# A minibinder against nicotinate-nucleotide adenylyltransferase

The binder covers a surface of helices and loops on nicotinate-nucleotide adenylyltransferase from Actinomycetota, where exposed hydrophobic side chains lie among charged ones.

Target sequence: MRTAVYPGSFNPPTVAHLEISRAVKAHCHIDNIVWSVSQIALGKEGVTTPRFRDRLTVLEQVASDYEWLQVTVTNAQLLADIASGYDLLVMGADKWHQIHDPVFYDDDPVLRDEALSNLPQVAIAPREPFNAPADLVLPIPENLVSVSSTSARGGMTSMMLEPARRFDELSGAWTDPERYETWLTQEN

The 64-residue, three-helix binder starts as: MTYEEALERLERIREKLRKRLEAAQAAGEDVAVVEDQYDKVEGTVQSFNKGVFYENTNSILSGQ

All structures here are modelled, and every effect on binding comes from a computed interface score rather than an experiment. Each trial makes two mutations in the parent sequence, the best design so far, and is compared with it. Mutations are always in the binder, and carry forward only where stated.

## The Phe104 patch and the binder's tail

Trial 1 changes isoleucine 13 to asparagine and glutamine 37 to asparagine, and predicted binding is much weaker. In the parent, Ile13 rests on target Phe104, while Gln37 hydrogen-bonds to target His97 and lies against Phe130. The variant has no reliable docked position. A polar group beside an aromatic ring and a shortened hydrogen-bonding side chain are both plausible causes.

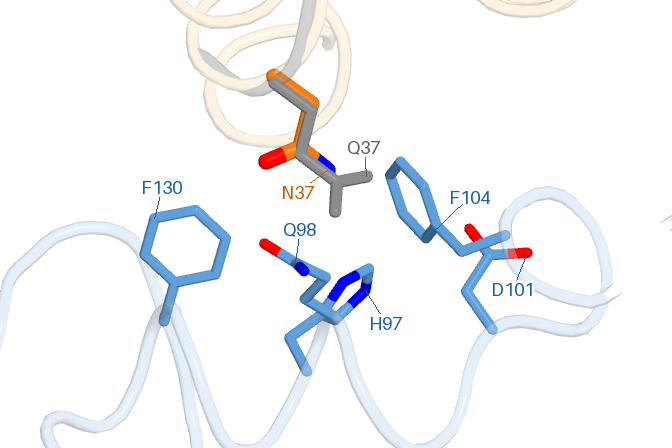
Glutamine 37 to asparagine, overlaid on the parent's pose near target His97 and Phe130, with the old side chain gray, the new one orange and target residues blue. Each close-up shows one of several predicted models, with close polar atoms joined by dashes; a bond that most other predictions lack is treated as absent in the text.

Trial 2, leucine 61 to valine with glutamine 64 to methionine, leaves predicted binding about the same. Position 61 trades a marginal contact with target Phe104 for one with Leu42. Gln64 packs against target Leu78, Leu79 and Ile99 and makes hydrogen bonds, whereas methionine finds no lasting partner. The tail contacts may be dispensable, or offset by a new backbone bond from binder Tyr3 to target Leu42.

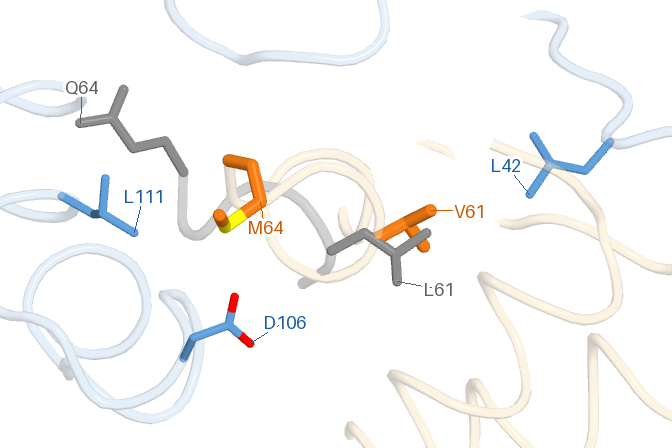
Glutamine 64 to methionine and leucine 61 to valine, with the parent overlaid on the new pose near target Leu42, Asp106 and Leu111.

## Charged contacts of helices 1 and 3

With arginine 20 to tyrosine and serine 59 to histidine, trial 3 is predicted to bind far worse. The parent's Arg20 forms a salt bridge with target Asp101, and Ser59 hydrogen-bonds to target Lys95. The variant cannot be placed with confidence. Tyrosine lacks the charge for the bridge, and histidine may fit poorly beside the lysine.

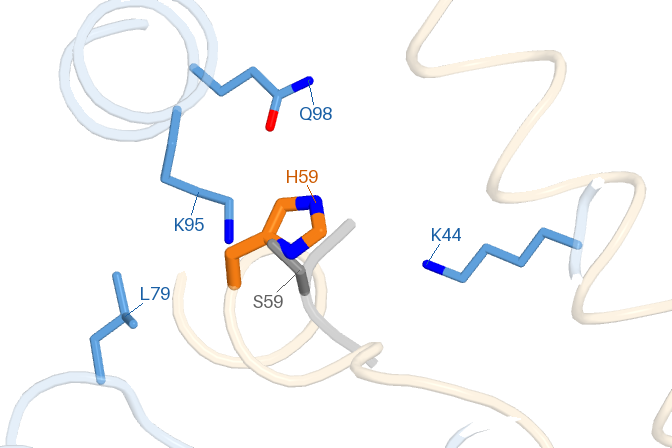
Serine 59 to histidine, with target Leu79, Lys95 and Gln98.

Trial 4 combines arginine 20 to lysine with glutamate 55 to serine and is far inferior by the score. Binder Glu55 normally sits against target Ser38 and pairs with target Arg55, which serine is too short and uncharged to reproduce. Lysine keeps the charge facing target Asp101 but lacks arginine's broad hydrogen-bonding head. No dependable pose emerges, and either change could be responsible.

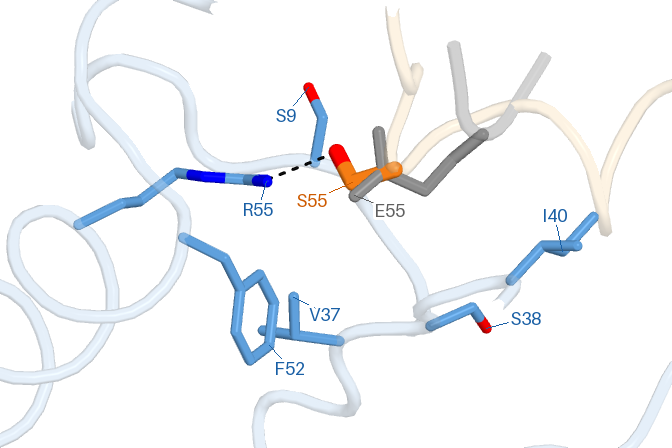
Glutamate 55 to serine, with target Ser9, Ser38 and Arg55.

Predicted binding is weaker in trial 5, arginine 9 to alanine plus asparagine 58 to threonine. Alanine gives up the salt bridge to target Asp106. Threonine packs against target Gln77, which asparagine only grazes, but the binder shifts and its Glu55 separates from target Arg55. The lost charge pairs probably outweigh the added packing.

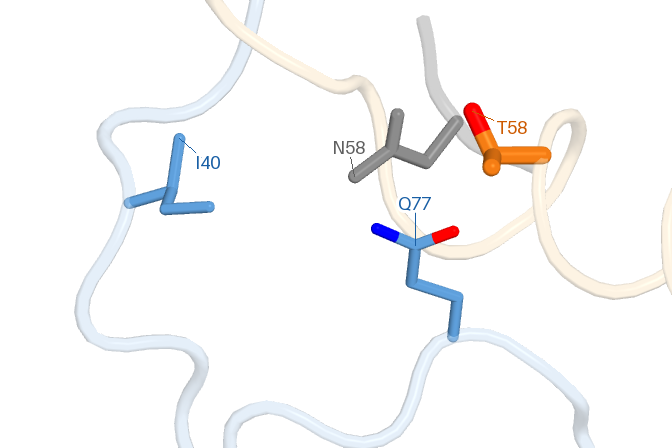
Asparagine 58 to threonine, with target Ile40 and Gln77.

## Contacts around Asp101, Phe104 and Pro129

Trial 6 takes leucine 17 to isoleucine and alanine 32 to valine, and the design is predicted to bind much worse. Ile17 makes fuller contact with target Phe104 than leucine does, and Val32 keeps alanine's contact with target Pro129. The pose moves, however, breaking the bridge to target Arg55 and the backbone bond from binder Ser59 to target Gln98. The branched side chains may disturb how the helices sit.

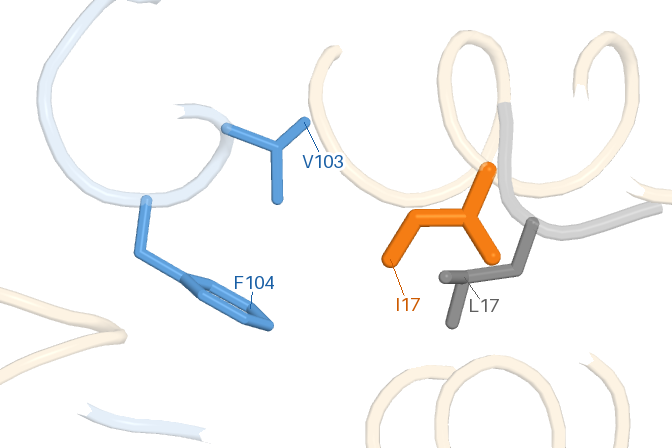
Leucine 17 to isoleucine, with target Val103 and Phe104.

Arginine 20 to leucine and glutamate 55 to aspartate make trial 7 far inferior by the score. The model finds no convincing complex. Leucine cannot pair with target Asp101, and aspartate, though still acidic, may fall short of target Arg55.

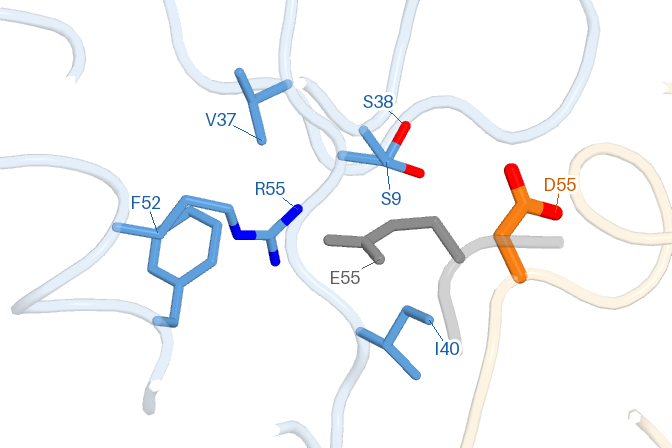
Glutamate 55 to aspartate, overlaid on the parent's pose near target Ser38 and Arg55.

In trial 8, lysine 16 to arginine with arginine 20 to aspartate, predicted binding is much weaker. Lys16 lies along target Val103 and bridges to Asp107, a role arginine could in principle fill. Asp20 would put a negative charge opposite target Asp101, so repulsion may contribute, although the docking is too uncertain to show it. Every replacement of Arg20 so far has coincided with the loss of a reliable pose.

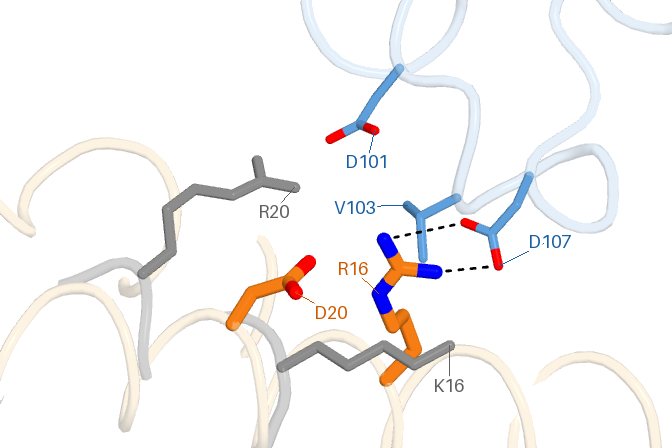
Lysine 16 to arginine and arginine 20 to aspartate, with target Asp101, Val103 and Asp107.

Trial 9 introduces arginine 12 to histidine and valine 33 to tryptophan, and is predicted to bind far worse. Arg12 only brushes target Asp106, but Val33 nestles among target His97, Pro129 and Phe130. The variant has no trustworthy placement, plausibly because tryptophan is too large for that space.

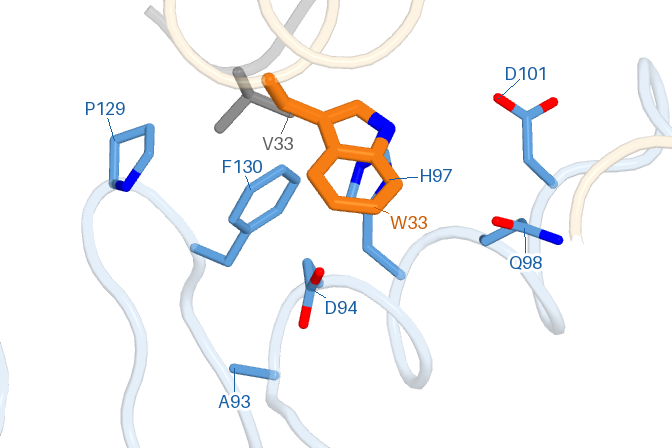
Valine 33 to tryptophan, overlaid on the parent's pose near target His97, Pro129 and Phe130.

## Helix 3 and the target's Ser38 to Leu42 stretch

Trial 10, phenylalanine 53 to leucine with glutamate 55 to alanine, is inferior by the score. Leu53 packs on target Ile40, where phenylalanine uses Leu42. Ala55 touches target Ser9 but gives up both Ser38 and the bridge to target Arg55. The new packing apparently does not repay those losses, though the complex can still be modelled without the glutamate.

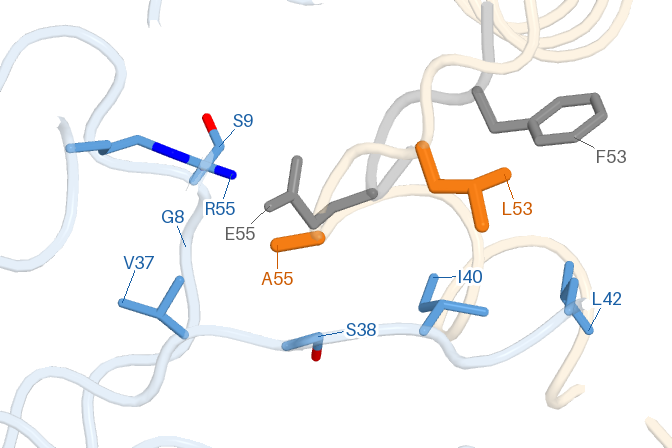
Glutamate 55 to alanine and phenylalanine 53 to leucine, with target Ser9, Ser38, Ile40, Leu42 and Arg55.

Isoleucine 13 to methionine and glutamate 55 to phenylalanine give trial 11 much weaker predicted binding. No arrangement is modelled with confidence. Methionine is still hydrophobic but may fit target Phe104 less well than isoleucine, while phenylalanine replaces the acidic partner of target Arg55 with an uncharged ring.

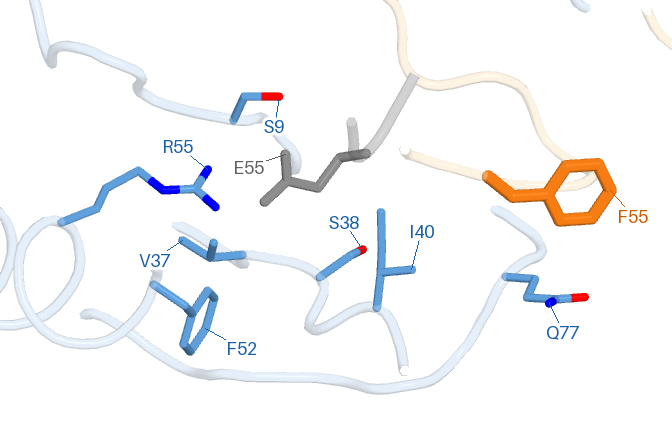
Glutamate 55 to phenylalanine, overlaid on the parent's pose near target Ser38, Ile40 and Arg55.

Trial 12 pairs phenylalanine 53 to tryptophan with leucine 61 to arginine and is predicted to bind worse. Tryptophan leaves target Leu42 and only skims Ile40, while Arg61 swaps a faint contact with target Phe104 for equally faint ones with Gln77 and Leu78. The binder shifts and loses its bridge to target Arg55, so the larger side chains seem to add little in return.

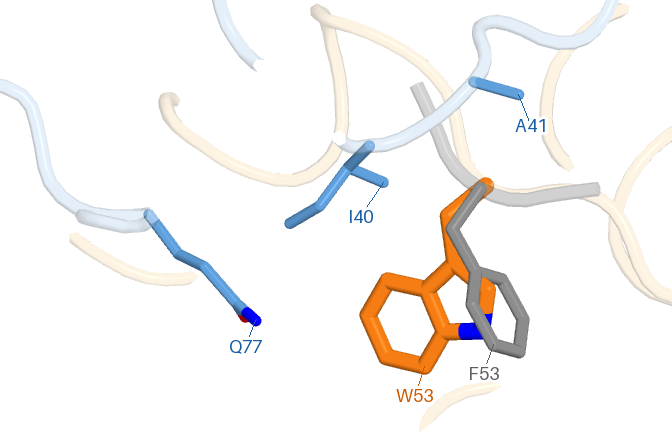
Phenylalanine 53 to tryptophan, with the parent overlaid on the new pose near target Ile40, Ala41 and Gln77.

## Lys95, Arg127 and the surface under helix 2

Trial 13 changes aspartate 36 to glutamate and serine 59 to aspartate, and predicted binding is much stronger. Glu36 keeps the contact with target Phe130, adds Pro129, and reaches Arg127 to form a salt bridge. Asp59 turns serine's hydrogen bond with target Lys95 into another bridge and retains the backbone bond to Gln98. Binder Lys40 also leaves target Asp94 and the like-charged Arg127 to hydrogen-bond with Gln98.

Matching acids to these basic target residues probably explains the gain, which comes despite losing the bridge to target Arg55. The two mutations cannot be credited separately, and both enter the parent sequence.

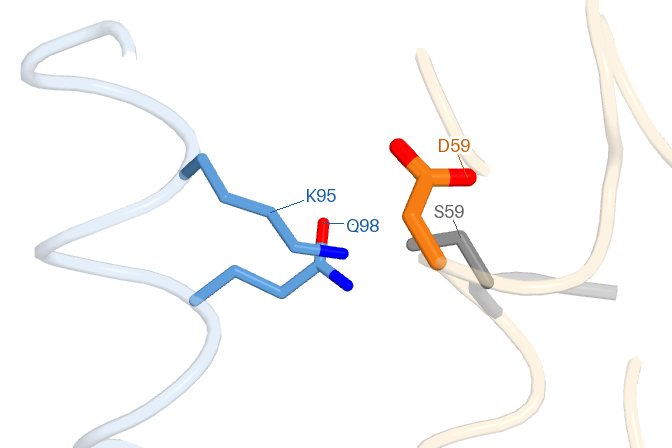
Serine 59 to aspartate, with target Lys95 and Gln98.

Against this new parent, trial 14, valine 33 to phenylalanine with glutamine 37 to asparagine, is far inferior by the score. Its position on the target is unresolved. Like tryptophan, phenylalanine may overfill the space between target His97, Pro129 and Phe130. Asparagine may also be too short for the hydrogen bond that Gln37 now makes to target Asp101.

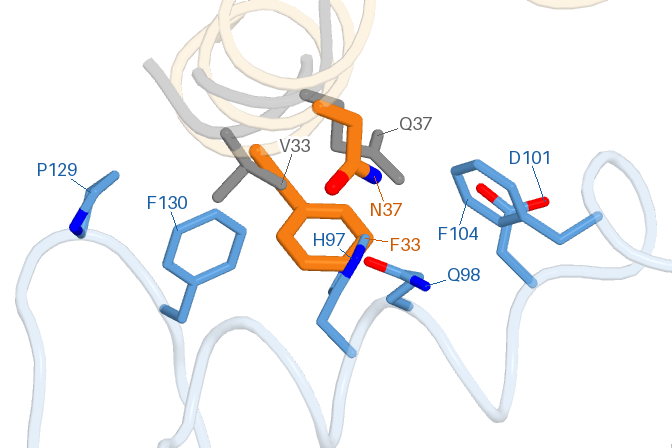
Valine 33 to phenylalanine and glutamine 37 to asparagine, overlaid on the parent's pose near target His97, Asp101, Pro129 and Phe130.

Trial 15, lysine 16 to arginine plus alanine 32 to isoleucine, is predicted to bind much worse. Arg16 preserves the contacts with target Val103 and Asp107, and Ile32 still meets target Pro129. Elsewhere, binder Arg9 loses its bridge to target Asp106 and binder Glu36 comes off Pro129. The contacts at the mutated positions do not explain so large a drop.

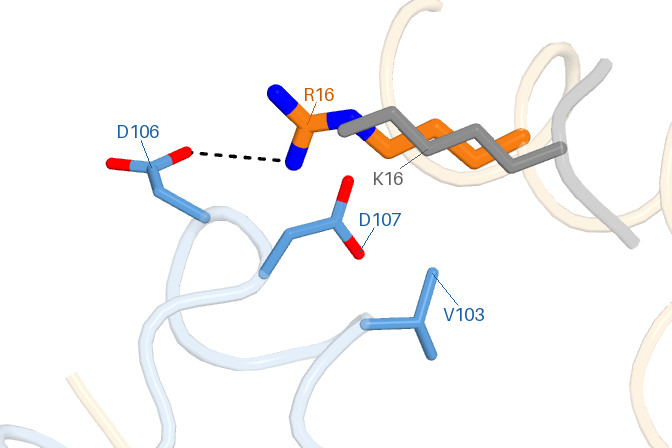
Lysine 16 to arginine, with target Val103, Asp106 and Asp107.

Predicted binding is far weaker for trial 16, alanine 32 to aspartate with glycine 51 to tyrosine. Asp32 stays against target Pro129, while Tyr51 loses glycine's slight contact with target Val47 and gains no steady one. The pose shifts and binder Glu36 again leaves Pro129. Valine, isoleucine and aspartate at position 32 all accompany large losses, suggesting little room beyond alanine, though none is tested alone.

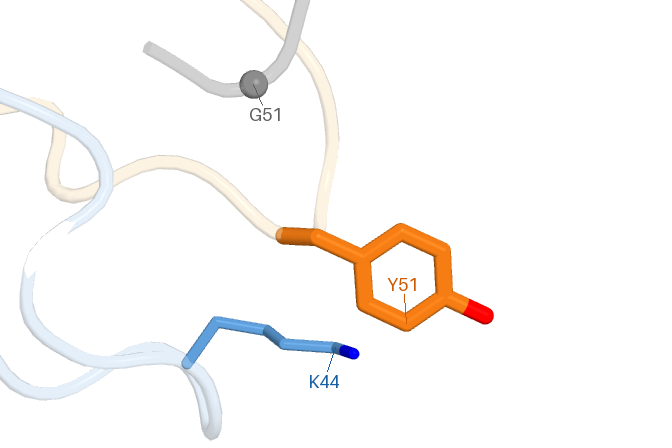
Glycine 51 to tyrosine, with the parent overlaid on the new pose near target Lys44.

## The target's Ser38 and Gln77

Trial 17 brings phenylalanine 48 to glutamine and asparagine 58 to arginine, and is superior by the score. Gln48 gives up phenylalanine's packing on target Leu42. Arg58 keeps the contact that asparagine has with target Gln77 in this parent and extends to Ser38. As the binder shifts, its Asn49 hydrogen-bonds to the backbone of target Val47 and its Tyr54 settles on target Ile40. Arginine's reach and the new seating may both help. Both mutations join the parent sequence.

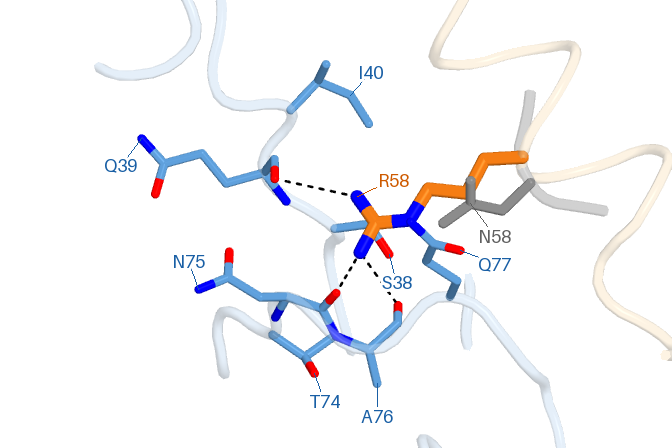
Asparagine 58 to arginine, with target Ser38, Ile40 and Gln77.

Trial 18 makes leucine 17 to methionine and arginine 58 to alanine, and is predicted to bind far worse. Met17 packs on target Phe104, but Ala58 loses Ser38 and only grazes Gln77 and nearby target residues. The pose moves, and hydrogen bonds to target Asp101, Gln98 and Val47 disappear. This fits a useful role for Arg58, but extra packing at position 17 also accompanies a loss in trial 6, so the cause remains open.

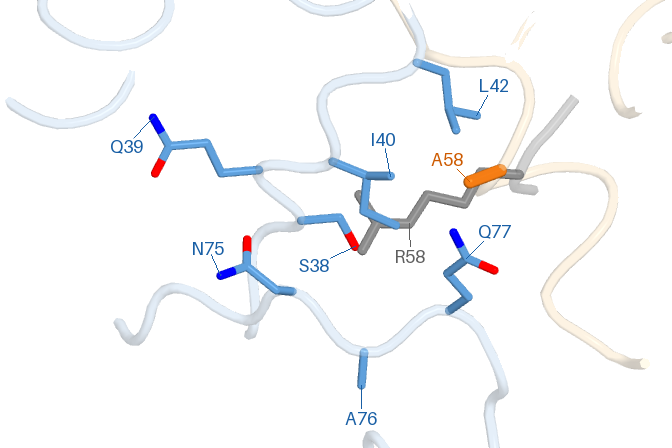
Arginine 58 to alanine, with target Ser38, Ile40, Leu42 and Gln77.

## The complete interface

The best design comes from trial 17 and carries Glu36, Gln48, Arg58 and Asp59. Its predicted binding is much stronger than that of the starting design, and its interface is modelled with confidence.

Final sequence: MTYEEALERLERIREKLRKRLEAAQAAGEDVAVVEEQYDKVEGTVQSQNKGVFYENTRDILSGQ

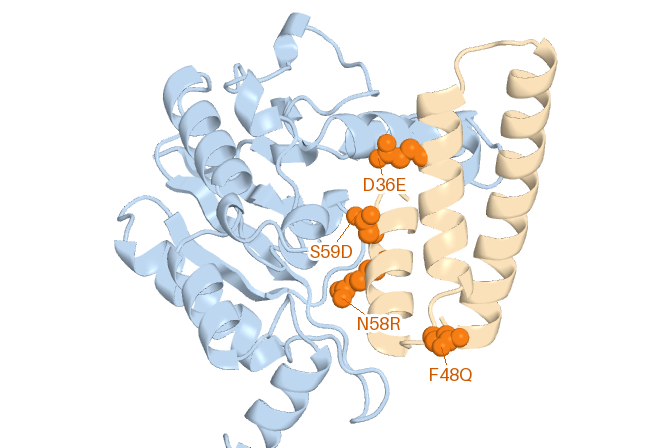
The final complex, with the target pale blue, the binder pale orange and side chains that differ from the start as orange spheres.

The predictions favor charges matched to each part of this target, although paired mutations leave every single-position preference an inference. On binder helix 1, Arg9, Lys16 and Arg20 meet target Asp106, Asp107 and Asp101. Binder Glu36 and Asp59 suit target Arg127 and Lys95, and binder Glu55 pairs with target Arg55 in the final model, though that bridge comes and goes.

Between these charges, the models favor moderate hydrophobic side chains: binder Ile13 and Ile60 on target Phe104, Ala32 on Pro129, and Val33 among His97, Pro129 and Phe130. Long polar side chains suit binder positions 37 and 58, with glutamine reaching target His97 and Asp101, and arginine spanning target Ser38 and Gln77.

The predictions argue against replacing binder Arg20, Ile13 or Leu17, enlarging Ala32, placing an aromatic ring at position 33, or shortening Gln37 or Glu55. Added packing is not enough on its own, particularly when the binder shifts and gives up salt bridges or hydrogen bonds.